Amino acid replacements in a minibinder against a Bacteroidota periplasmic binding fold protein

The target was a type 1 periplasmic binding fold superfamily protein from Bacteroidota, possibly a single domain of it.

Target sequence: MKTENTILKNIKKASLIALSSIALISCSDDDDAPEAINDEEVITTVIIELTPQAGGTAVTLMSKDDDGTNGPNAPVVTVENLAANTTYNGTITLLNETESPAEDITLEVEEEDDEHQFFYTVSGAISGTEYTDIDEDGNPVGITFTLSTGDAGAATLGVTLRHEPKKPNDGTTADAGGATDVEQTFSFDVE

Starting minibinder sequence: QLDYDEIMEIMLKSENWREFAQALFKKAKDPDDFEFIQLFYKEFRKLQKKRRKRRKEKKEKKQ

Predicted starting complex, target first:
Amino acid sequence: MKTENTILKNIKKASLIALSSIALISCSDDDDAPEAINDEEVITTVIIELTPQAGGTAVTLMSKDDDGTNGPNAPVVTVENLAANTTYNGTITLLNETESPAEDITLEVEEEDDEHQFFYTVSGAISGTEYTDIDEDGNPVGITFTLSTGDAGAATLGVTLRHEPKKPNDGTTADAGGATDVEQTFSFDVE
Amino acid sequence: QLDYDEIMEIMLKSENWREFAQALFKKAKDPDDFEFIQLFYKEFRKLQKKRRKRRKEKKEKKQ
Repeated sequence: MKTENTILKNIKKASLIALSSIALISCSDDDDAPEAINDEEVITTVIIELTPQAGGTAVTLMSKDDDGTNGPNAPVVTVENLAANTTYNGTITLLNETESPAEDITLEVEEEDDEHQFFYTVSGAISGTEYTDIDEDGNPVGITFTLSTGDAGAATLGVTLRHEPKKPNDGTTADAGGATDVEQTFSFDVE
Repeated sequence: QLDYDEIMEIMLKSENWREFAQALFKKAKDPDDFEFIQLFYKEFRKLQKKRRKRRKEKKEKKQ
């Protein structure tokens, strides 16, 4: 019996069980916000969580902009330093915290994964990133990714979310086009 | 190597791909464990589409 066949067999069993036990996804939110007529997504919060593949404490990069784009204050950015010569598993979360409870905008990206892509740019002591998710057409999305560090030094990680990019593309926003939903850069140290 | 039943429990508890991936990252300690993440993506997306369809059908049957 080949390992891949065993994994596929197990996935099919799980899918069948999950379907039959579709208990109630609690959609009991009584949010009738028919008066919410804003066509634009509001993204106040960007969170990147990085977990070392070899185990250890995850680190968090966070940007909070409670004022929105027109406020007098810059976003509050919180970073943690990364370890040198380490590969991390990354996830990104986008929130609208002007609502209570906060709206998880990342869910919209997941649901429309063929119409969205995150683009990661790096400088300094980060050696690279790689996508670890795919959309329904087999193209990258970027809700999950890997990030590898080099020798100690200063580093940046930039993230840009594009809506309706050309997919596939060469991994750059210039080739992908589309409209920018959010853009944030984090500065930190690798040590 | 991660246990099949444990992976399925995590999948059923997770409301979205990100939650599923994060829960796996906490349990996996071997690079080979991460080879499975893309294999589960397609199954997780199918589950999410069915969850959305059931929510929509319940809304339409709300008389």

All structures and binding outcomes described here were computed predictions, not laboratory measurements.

Step 1. The first replacement in the binder was Q48N, and its predicted effect was negative. Q48, in the binder's third helix, had only grazed the target's E110, and the variant could not be placed on the target with confidence. So faint a contact does little to explain the result, although asparagine's shorter reach and poorer fit to helices may have contributed. The starting design remained the running best.

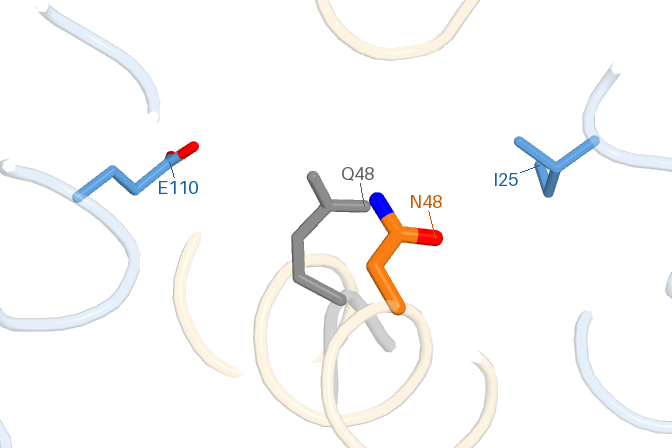
Q48N near target I25 and E110, with the variant laid onto the earlier design's pose, the old side chain in gray, the new one in orange and target residues in blue. In every panel, a dashed line is a polar contact in that particular model; a bond that most other predictions lack is treated as absent in the text.

Step 2. W17N also had a negative predicted effect. In the binder's second helix, W17 had rested against the target's E110, I143 and T144, hydrogen bonding to T144 and making a backbone hydrogen bond to E110. With asparagine there, no reliable binding arrangement emerged. A small polar side chain probably could not stand in for the broad, mostly nonpolar surface of the indole ring. W17 was kept.

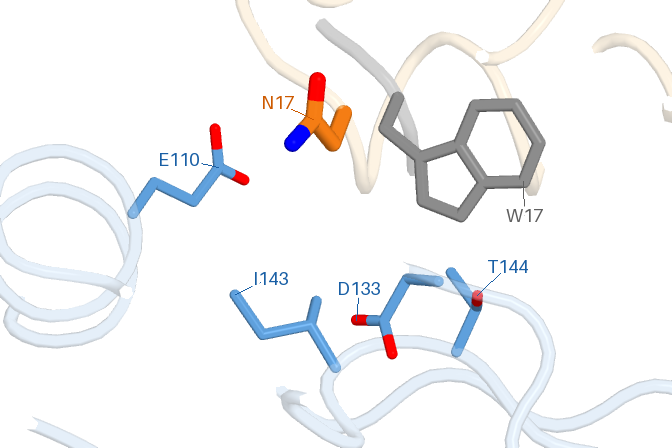
W17N with target residues E110, D133, I143 and T144.

Step 3. For A21P, the predicted effect was strongly negative. A21 lay in the second helix, in marginal contact with the target's T144, and the position of the proline variant on the target was uncertain. Proline lacks the amide hydrogen needed for helical hydrogen bonding, so it likely distorted the helix that presents the binder's W17, Q22 and F25. The replacement was discarded.

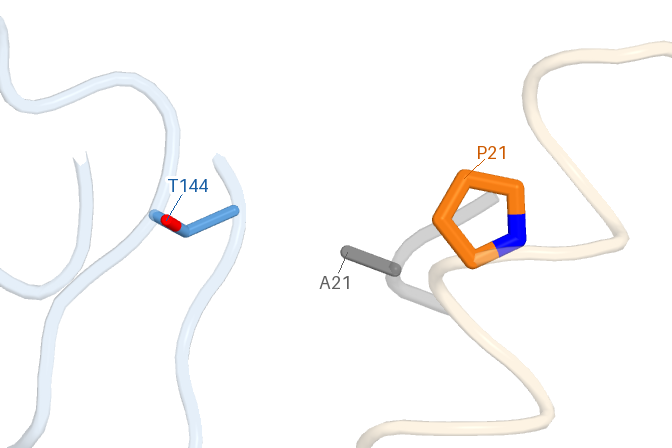
A21P beside target T144, with the variant laid onto the earlier design's pose.

Step 4. K29R came next, with a positive predicted effect. From the loop between the second and third helices, K29 had brushed the target's Q53. Arginine kept the charge and extended this light contact to A54 and G55 in the same target loop. The binder also settled differently: its F25 now met the target's T144, its I37 met T132, and its R45 formed a hydrogen bond to the backbone of I134. These gains elsewhere may have mattered more than the arginine's own weak contacts. The K29R design became the running best.

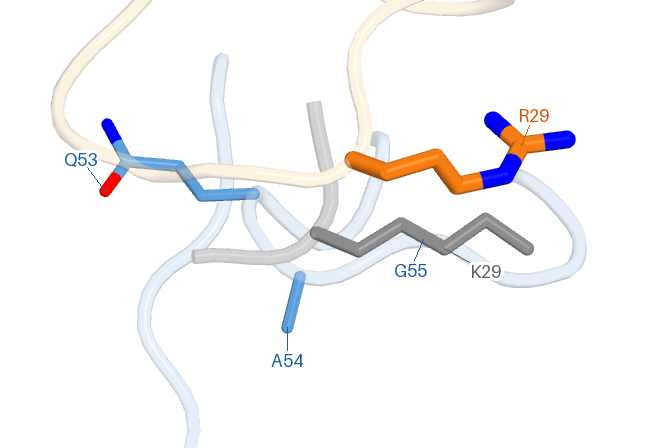
K29R with target residues Q53, A54 and G55.

Step 5. N16S/R18V was introduced as a pair, and the predicted effect was positive. At position 16, in the loop before the second helix, serine lay against the target's L107 just as asparagine had. R18, within that helix, had contacted the target's T91 and T93, hydrogen bonded to T93 and T106, and formed a salt bridge with D104. Valine retained only the contact with T91. As the binder moved, its Q22 came against the target's E49 and its Q48 gained a hydrogen bond to E110, while its R45 left D135. The polar network around R18 was apparently dispensable, and smaller side chains may have allowed a better overall fit. Neither replacement was tested alone, so neither could be given the credit. Both joined the running best.

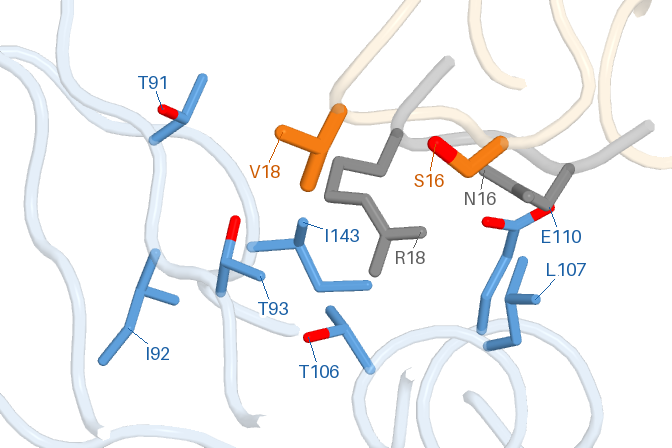
N16S/R18V with target residues including T91, T93, T106 and L107.

Step 6. The predicted effect of F34L/R45F, both in the third helix, was strongly negative. F34 had leaned on the target's Q53 and N89, whereas leucine just reached N89. R45 had formed a salt bridge with the target's D113, hydrogen bonded to the backbone of I134 and touched E136. Phenylalanine, whose side chain offers neither charge nor a hydrogen bond donor, merely sat against D113. The binder was repositioned, with W17 and Y41 finding new contacts, but the hydrogen bond from W17 to the target's T144 and the contacts of Q22 with E49 and I37 with T132 were lost. Either replacement could have been responsible, and both were dropped.

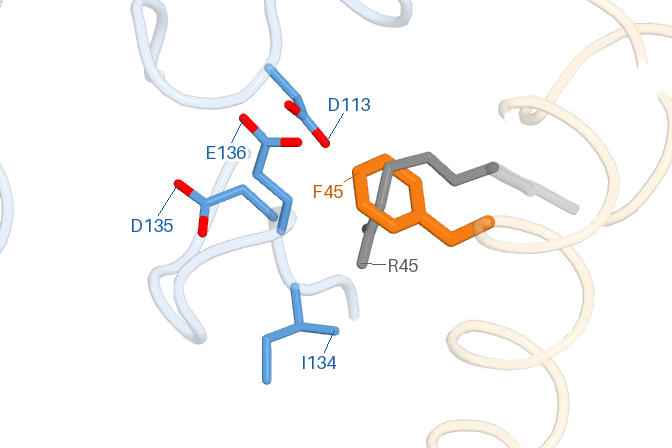
R45F with target residues D113, I134, D135 and E136.

Step 7. Y4R/S16K produced a large negative predicted effect. Y4, in the first helix, had no consistent contact with the target, while S16 lay against the target's L107. The variant yielded no dependable complex. A long, charged lysine may have fitted poorly beside that leucine, or losing the tyrosine may have disturbed the binder's own fold, but the two possibilities could not be separated. The running best was unchanged.

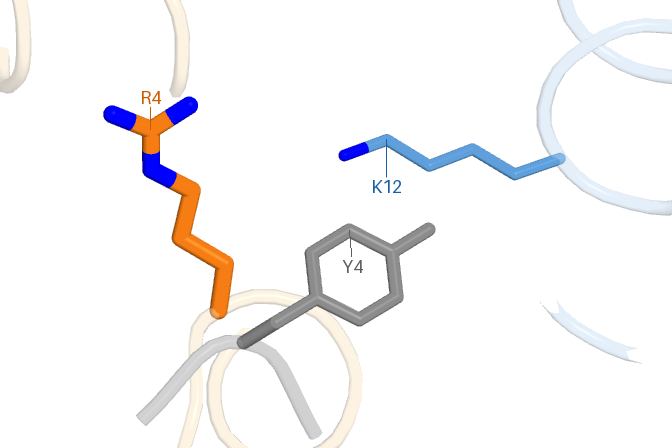
Y4R near target K12, with the variant laid onto the earlier design's pose.

Step 8. R45Y, made on its own, had a strongly negative predicted effect. Tyrosine touched the target's E136 and hydrogen bonded to it, but gave up arginine's salt bridge with D113 and its bond to the I134 backbone. The binder shifted, losing contacts of its Q22, I37 and Q38 with the target's E49, T132 and I134, respectively. Both aromatic residues tried at position 45 had now appeared in poorer designs, which suggested that this acidic part of the target preferred a flexible, positively charged partner. R45 stayed.

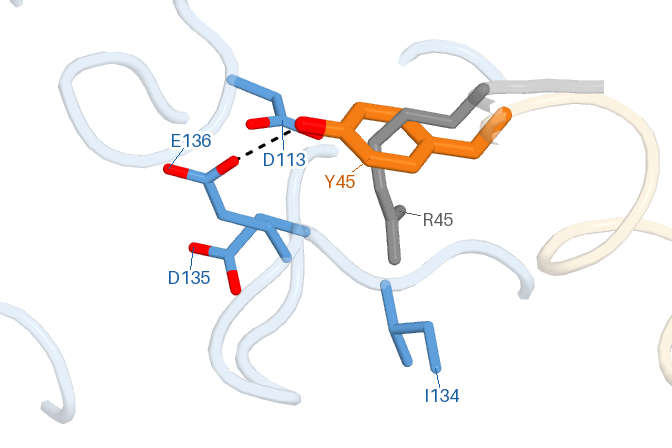
R45Y with target residues D113, I134, D135 and E136.

Step 9. With P31M, the predicted effect was negative by a wide margin. P31 sat at the beginning of the third helix, against the target's Q53, and the methionine variant had no well-defined position on the target. Proline often suits the first turn of a helix, where its rigidity can fix the path of the chain. Here it may have held both the preceding loop and the Q53 contact in place, and it was retained.

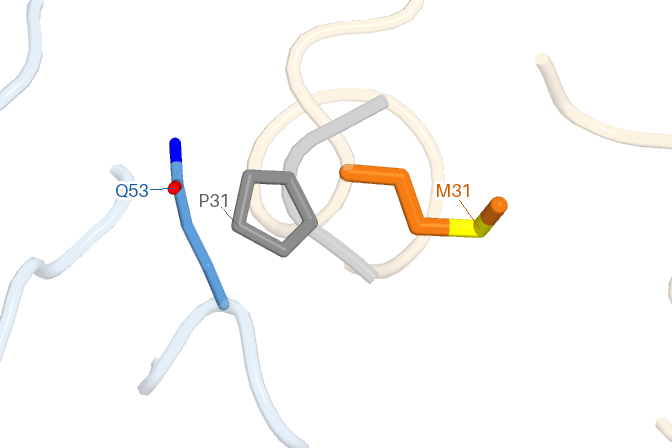
P31M beside target Q53, with the variant laid onto the earlier design's pose.

Step 10. Two loop positions changed in S16F/R29V, and the predicted effect was strongly negative. S16 had contacted the target's L107, and R29 had skimmed Q53, A54 and G55. Afterwards, the binder could not be reliably placed. Phenylalanine might have crowded the space beside L107, as lysine might have in step 7, while valine removed the length and charge at position 29. Since both large residues at position 16 came with a second replacement, a size limit there remained tentative. The pair was not carried forward.

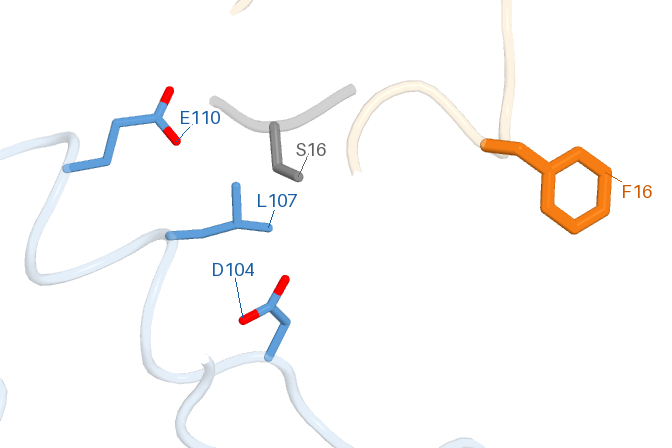
S16F near target D104, L107 and E110, with the variant laid onto the earlier design's pose.

Step 11. W17L was about neutral in its predicted effect. Leucine preserved the backbone hydrogen bond to the target's E110 and the contacts with E110, I143 and T144, but lost tryptophan's hydrogen bond to T144. In the adjusted complex, the binder's Q38 moved from the target's I134 to T132, and its I37 left T132. Its Y41 gained contacts with T132 and T144 while losing a hydrogen bond to D113. Set beside W17N, this suggested that nonpolar bulk mattered more at position 17 than hydrogen bonding, at least in this design. With no advantage from leucine, the running best kept W17.

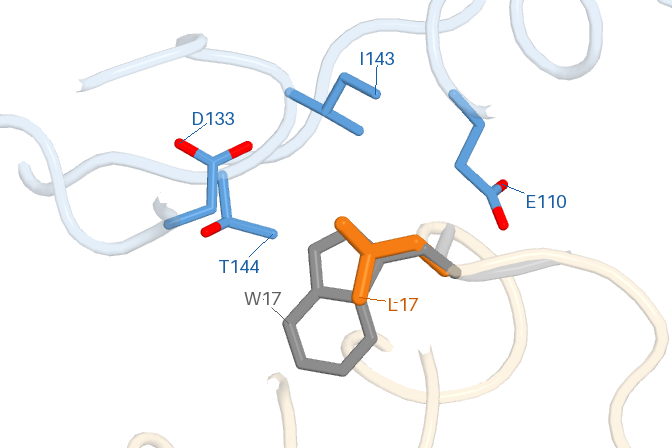
W17L with target residues E110, D133, I143 and T144.

Step 12. R52E reversed a charge in the third helix, and its predicted effect was positive. R52 had lain against the target's E111 and formed a salt bridge with it. Glutamate stayed in contact but put two negative charges close together, so the local chemistry did not explain the gain. The binder moved, however, and its R45 exchanged the salt bridge with the target's D113 for one with E110, while its V18 lost contact with T91 and its Q22 no longer pressed against E49. The new arrangement may have outweighed the repulsion. Glutamate might also have stabilized a helix rich in lysine and arginine. R52E entered the running best.

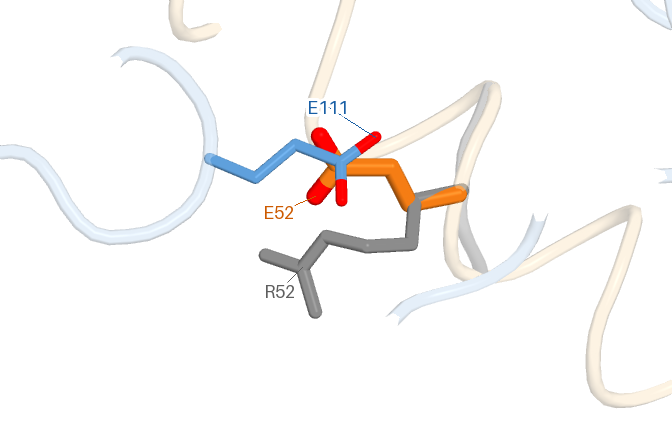
R52E beside target E111, with the old binder laid onto the new pose.

Step 13. F34A had a large negative predicted effect. Where the phenyl ring had rested on the target's Q53 and N89, alanine hardly reached either. The binder's V18 returned to the target's T91 and its R45 to D113, but I37 and Q38 lost their contacts with T132 and I134, and Q48 lost its hydrogen bond to E110. The ring probably supported one end of the third helix, a reading also consistent with the weakened contact made by leucine in step 6. F34 was kept.

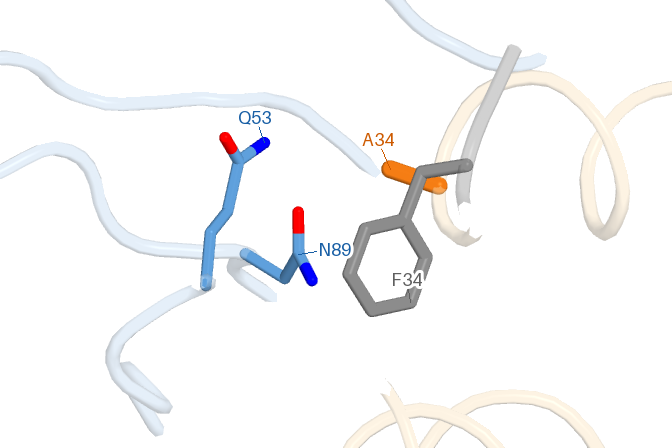
F34A with target residues Q53 and N89.

Step 14. W17L was tried again, now in the design carrying R52E, and the predicted effect was strongly negative. Leucine kept the backbone hydrogen bond to the target's E110 and the contacts with I143 and T144. It again lacked the hydrogen bond to T144, and this time lay against D133 instead of E110. The binder's Y41 gained contacts and its R45 paired with the target's D113, but P31, I37 and Q38 came away from Q53, T132 and I134. Many of these changes had also occurred in step 11, so the contacts only partly explained the difference. The arrangement adopted with E52 may have depended more on the full tryptophan ring, a reminder that a replacement tolerated in one design may be costly in a close relative. W17 stayed.

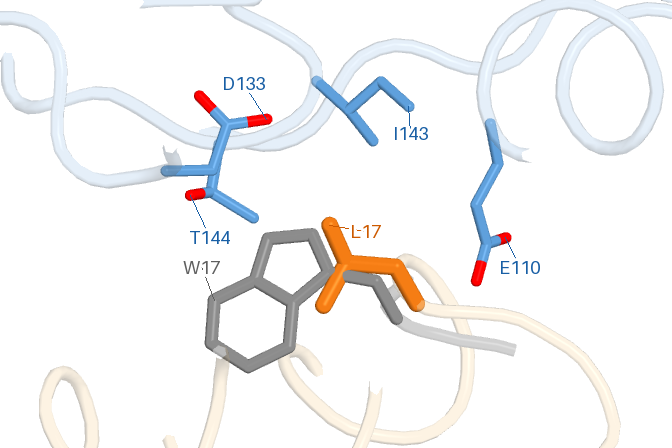
W17L in the R52E design, with target residues E110, D133, I143 and T144.

Step 15. For Q22L, the predicted effect was strongly negative. From the second helix, Q22 had hydrogen bonded to the target's strand residues E49 and T91 and rested against T91. The leucine variant gave no trustworthy complex. Although similar in size, leucine has no side-chain amide, and it would probably have left those polar target groups without a partner. The running best retained Q22.

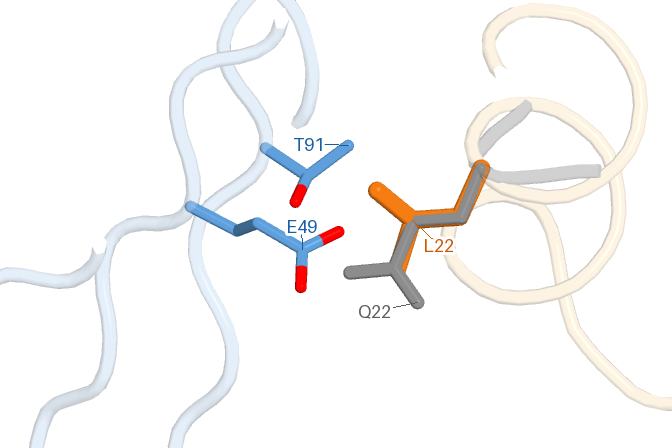
Q22L near target E49 and T91, with the variant laid onto the earlier design's pose.

Step 16. F25N gave a strongly negative predicted effect. F25, also in the second helix, had spanned the target's strand residues T51, N89, T91 and T144. Asparagine reached only T51 and N89, though it added a hydrogen bond to N89. In the shifted complex, the binder's R45 found the target's D113 and D135, but Q22 lost its hydrogen bond to E49 despite lying against it, and P31 and I37 left Q53 and T132. The new polar contacts apparently could not compensate for a ring that covered the threonine-rich surface. The replacement was discarded.

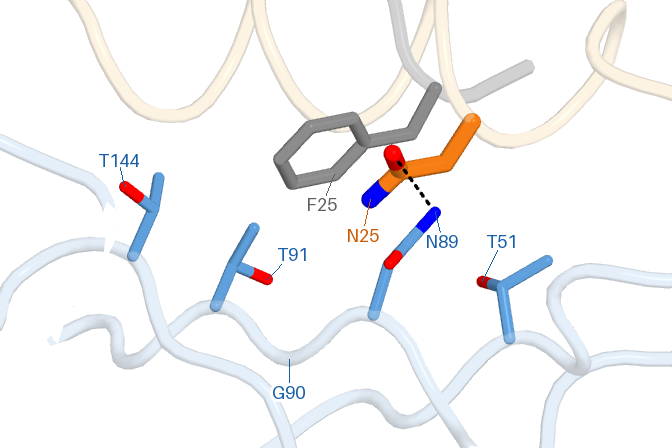
F25N with target residues T51, N89, G90, T91 and T144.

The best design overall was the one from step 12, carrying N16S/R18V/K29R/R52E. Its predicted binding was far better than that of the starting design, and its interface was modelled with confidence.

Final minibinder sequence: QLDYDEIMEIMLKSESWVEFAQALFKKARDPDDFEFIQLFYKEFRKLQKKREKRRKEKKEKKQ

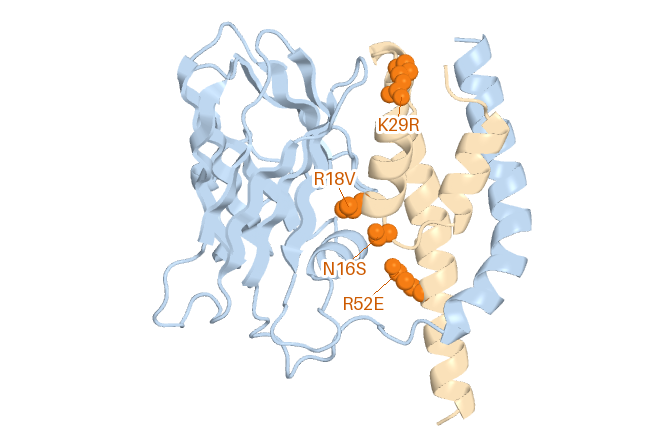
The whole final complex, with the target in pale blue, the binder in pale orange and the side chains that differ from the start as orange spheres.

Against this target, the predictions favored an interface carried by the binder's second and third helices. The second needed a large, mostly nonpolar side chain at position 17, most dependably tryptophan, against the target's E110, I143 and T144. It also called for glutamine at 22 to hydrogen bond with E49 and T91, and phenylalanine at 25 to cover the strand surface. In the third helix, proline at 31 and phenylalanine at 34 suited the region around the target's Q53 and N89. The binder's I37, Q38, Y41 and K42 lined the target loop from T132 to I134, although they were never varied.

Farther along that helix, the predictions favored arginine at 45 and glutamine at 48, both engaging the target's E110, while the binder's K49 and R55 paired with E136 and E111. Glutamate was preferred to arginine at 52 despite the nearby like charge, so an individual salt bridge was a poor guide to the outcome. Arginine was favored at 29, as was the combination of serine at 16 and valine at 18. The changes to avoid, according to the predictions, were proline within the second helix, smaller side chains in place of the rings at 17, 25 and 34, leucine at 22, methionine at 31, an aromatic residue at 45, asparagine at 48 and, less certainly, bulky residues at 16.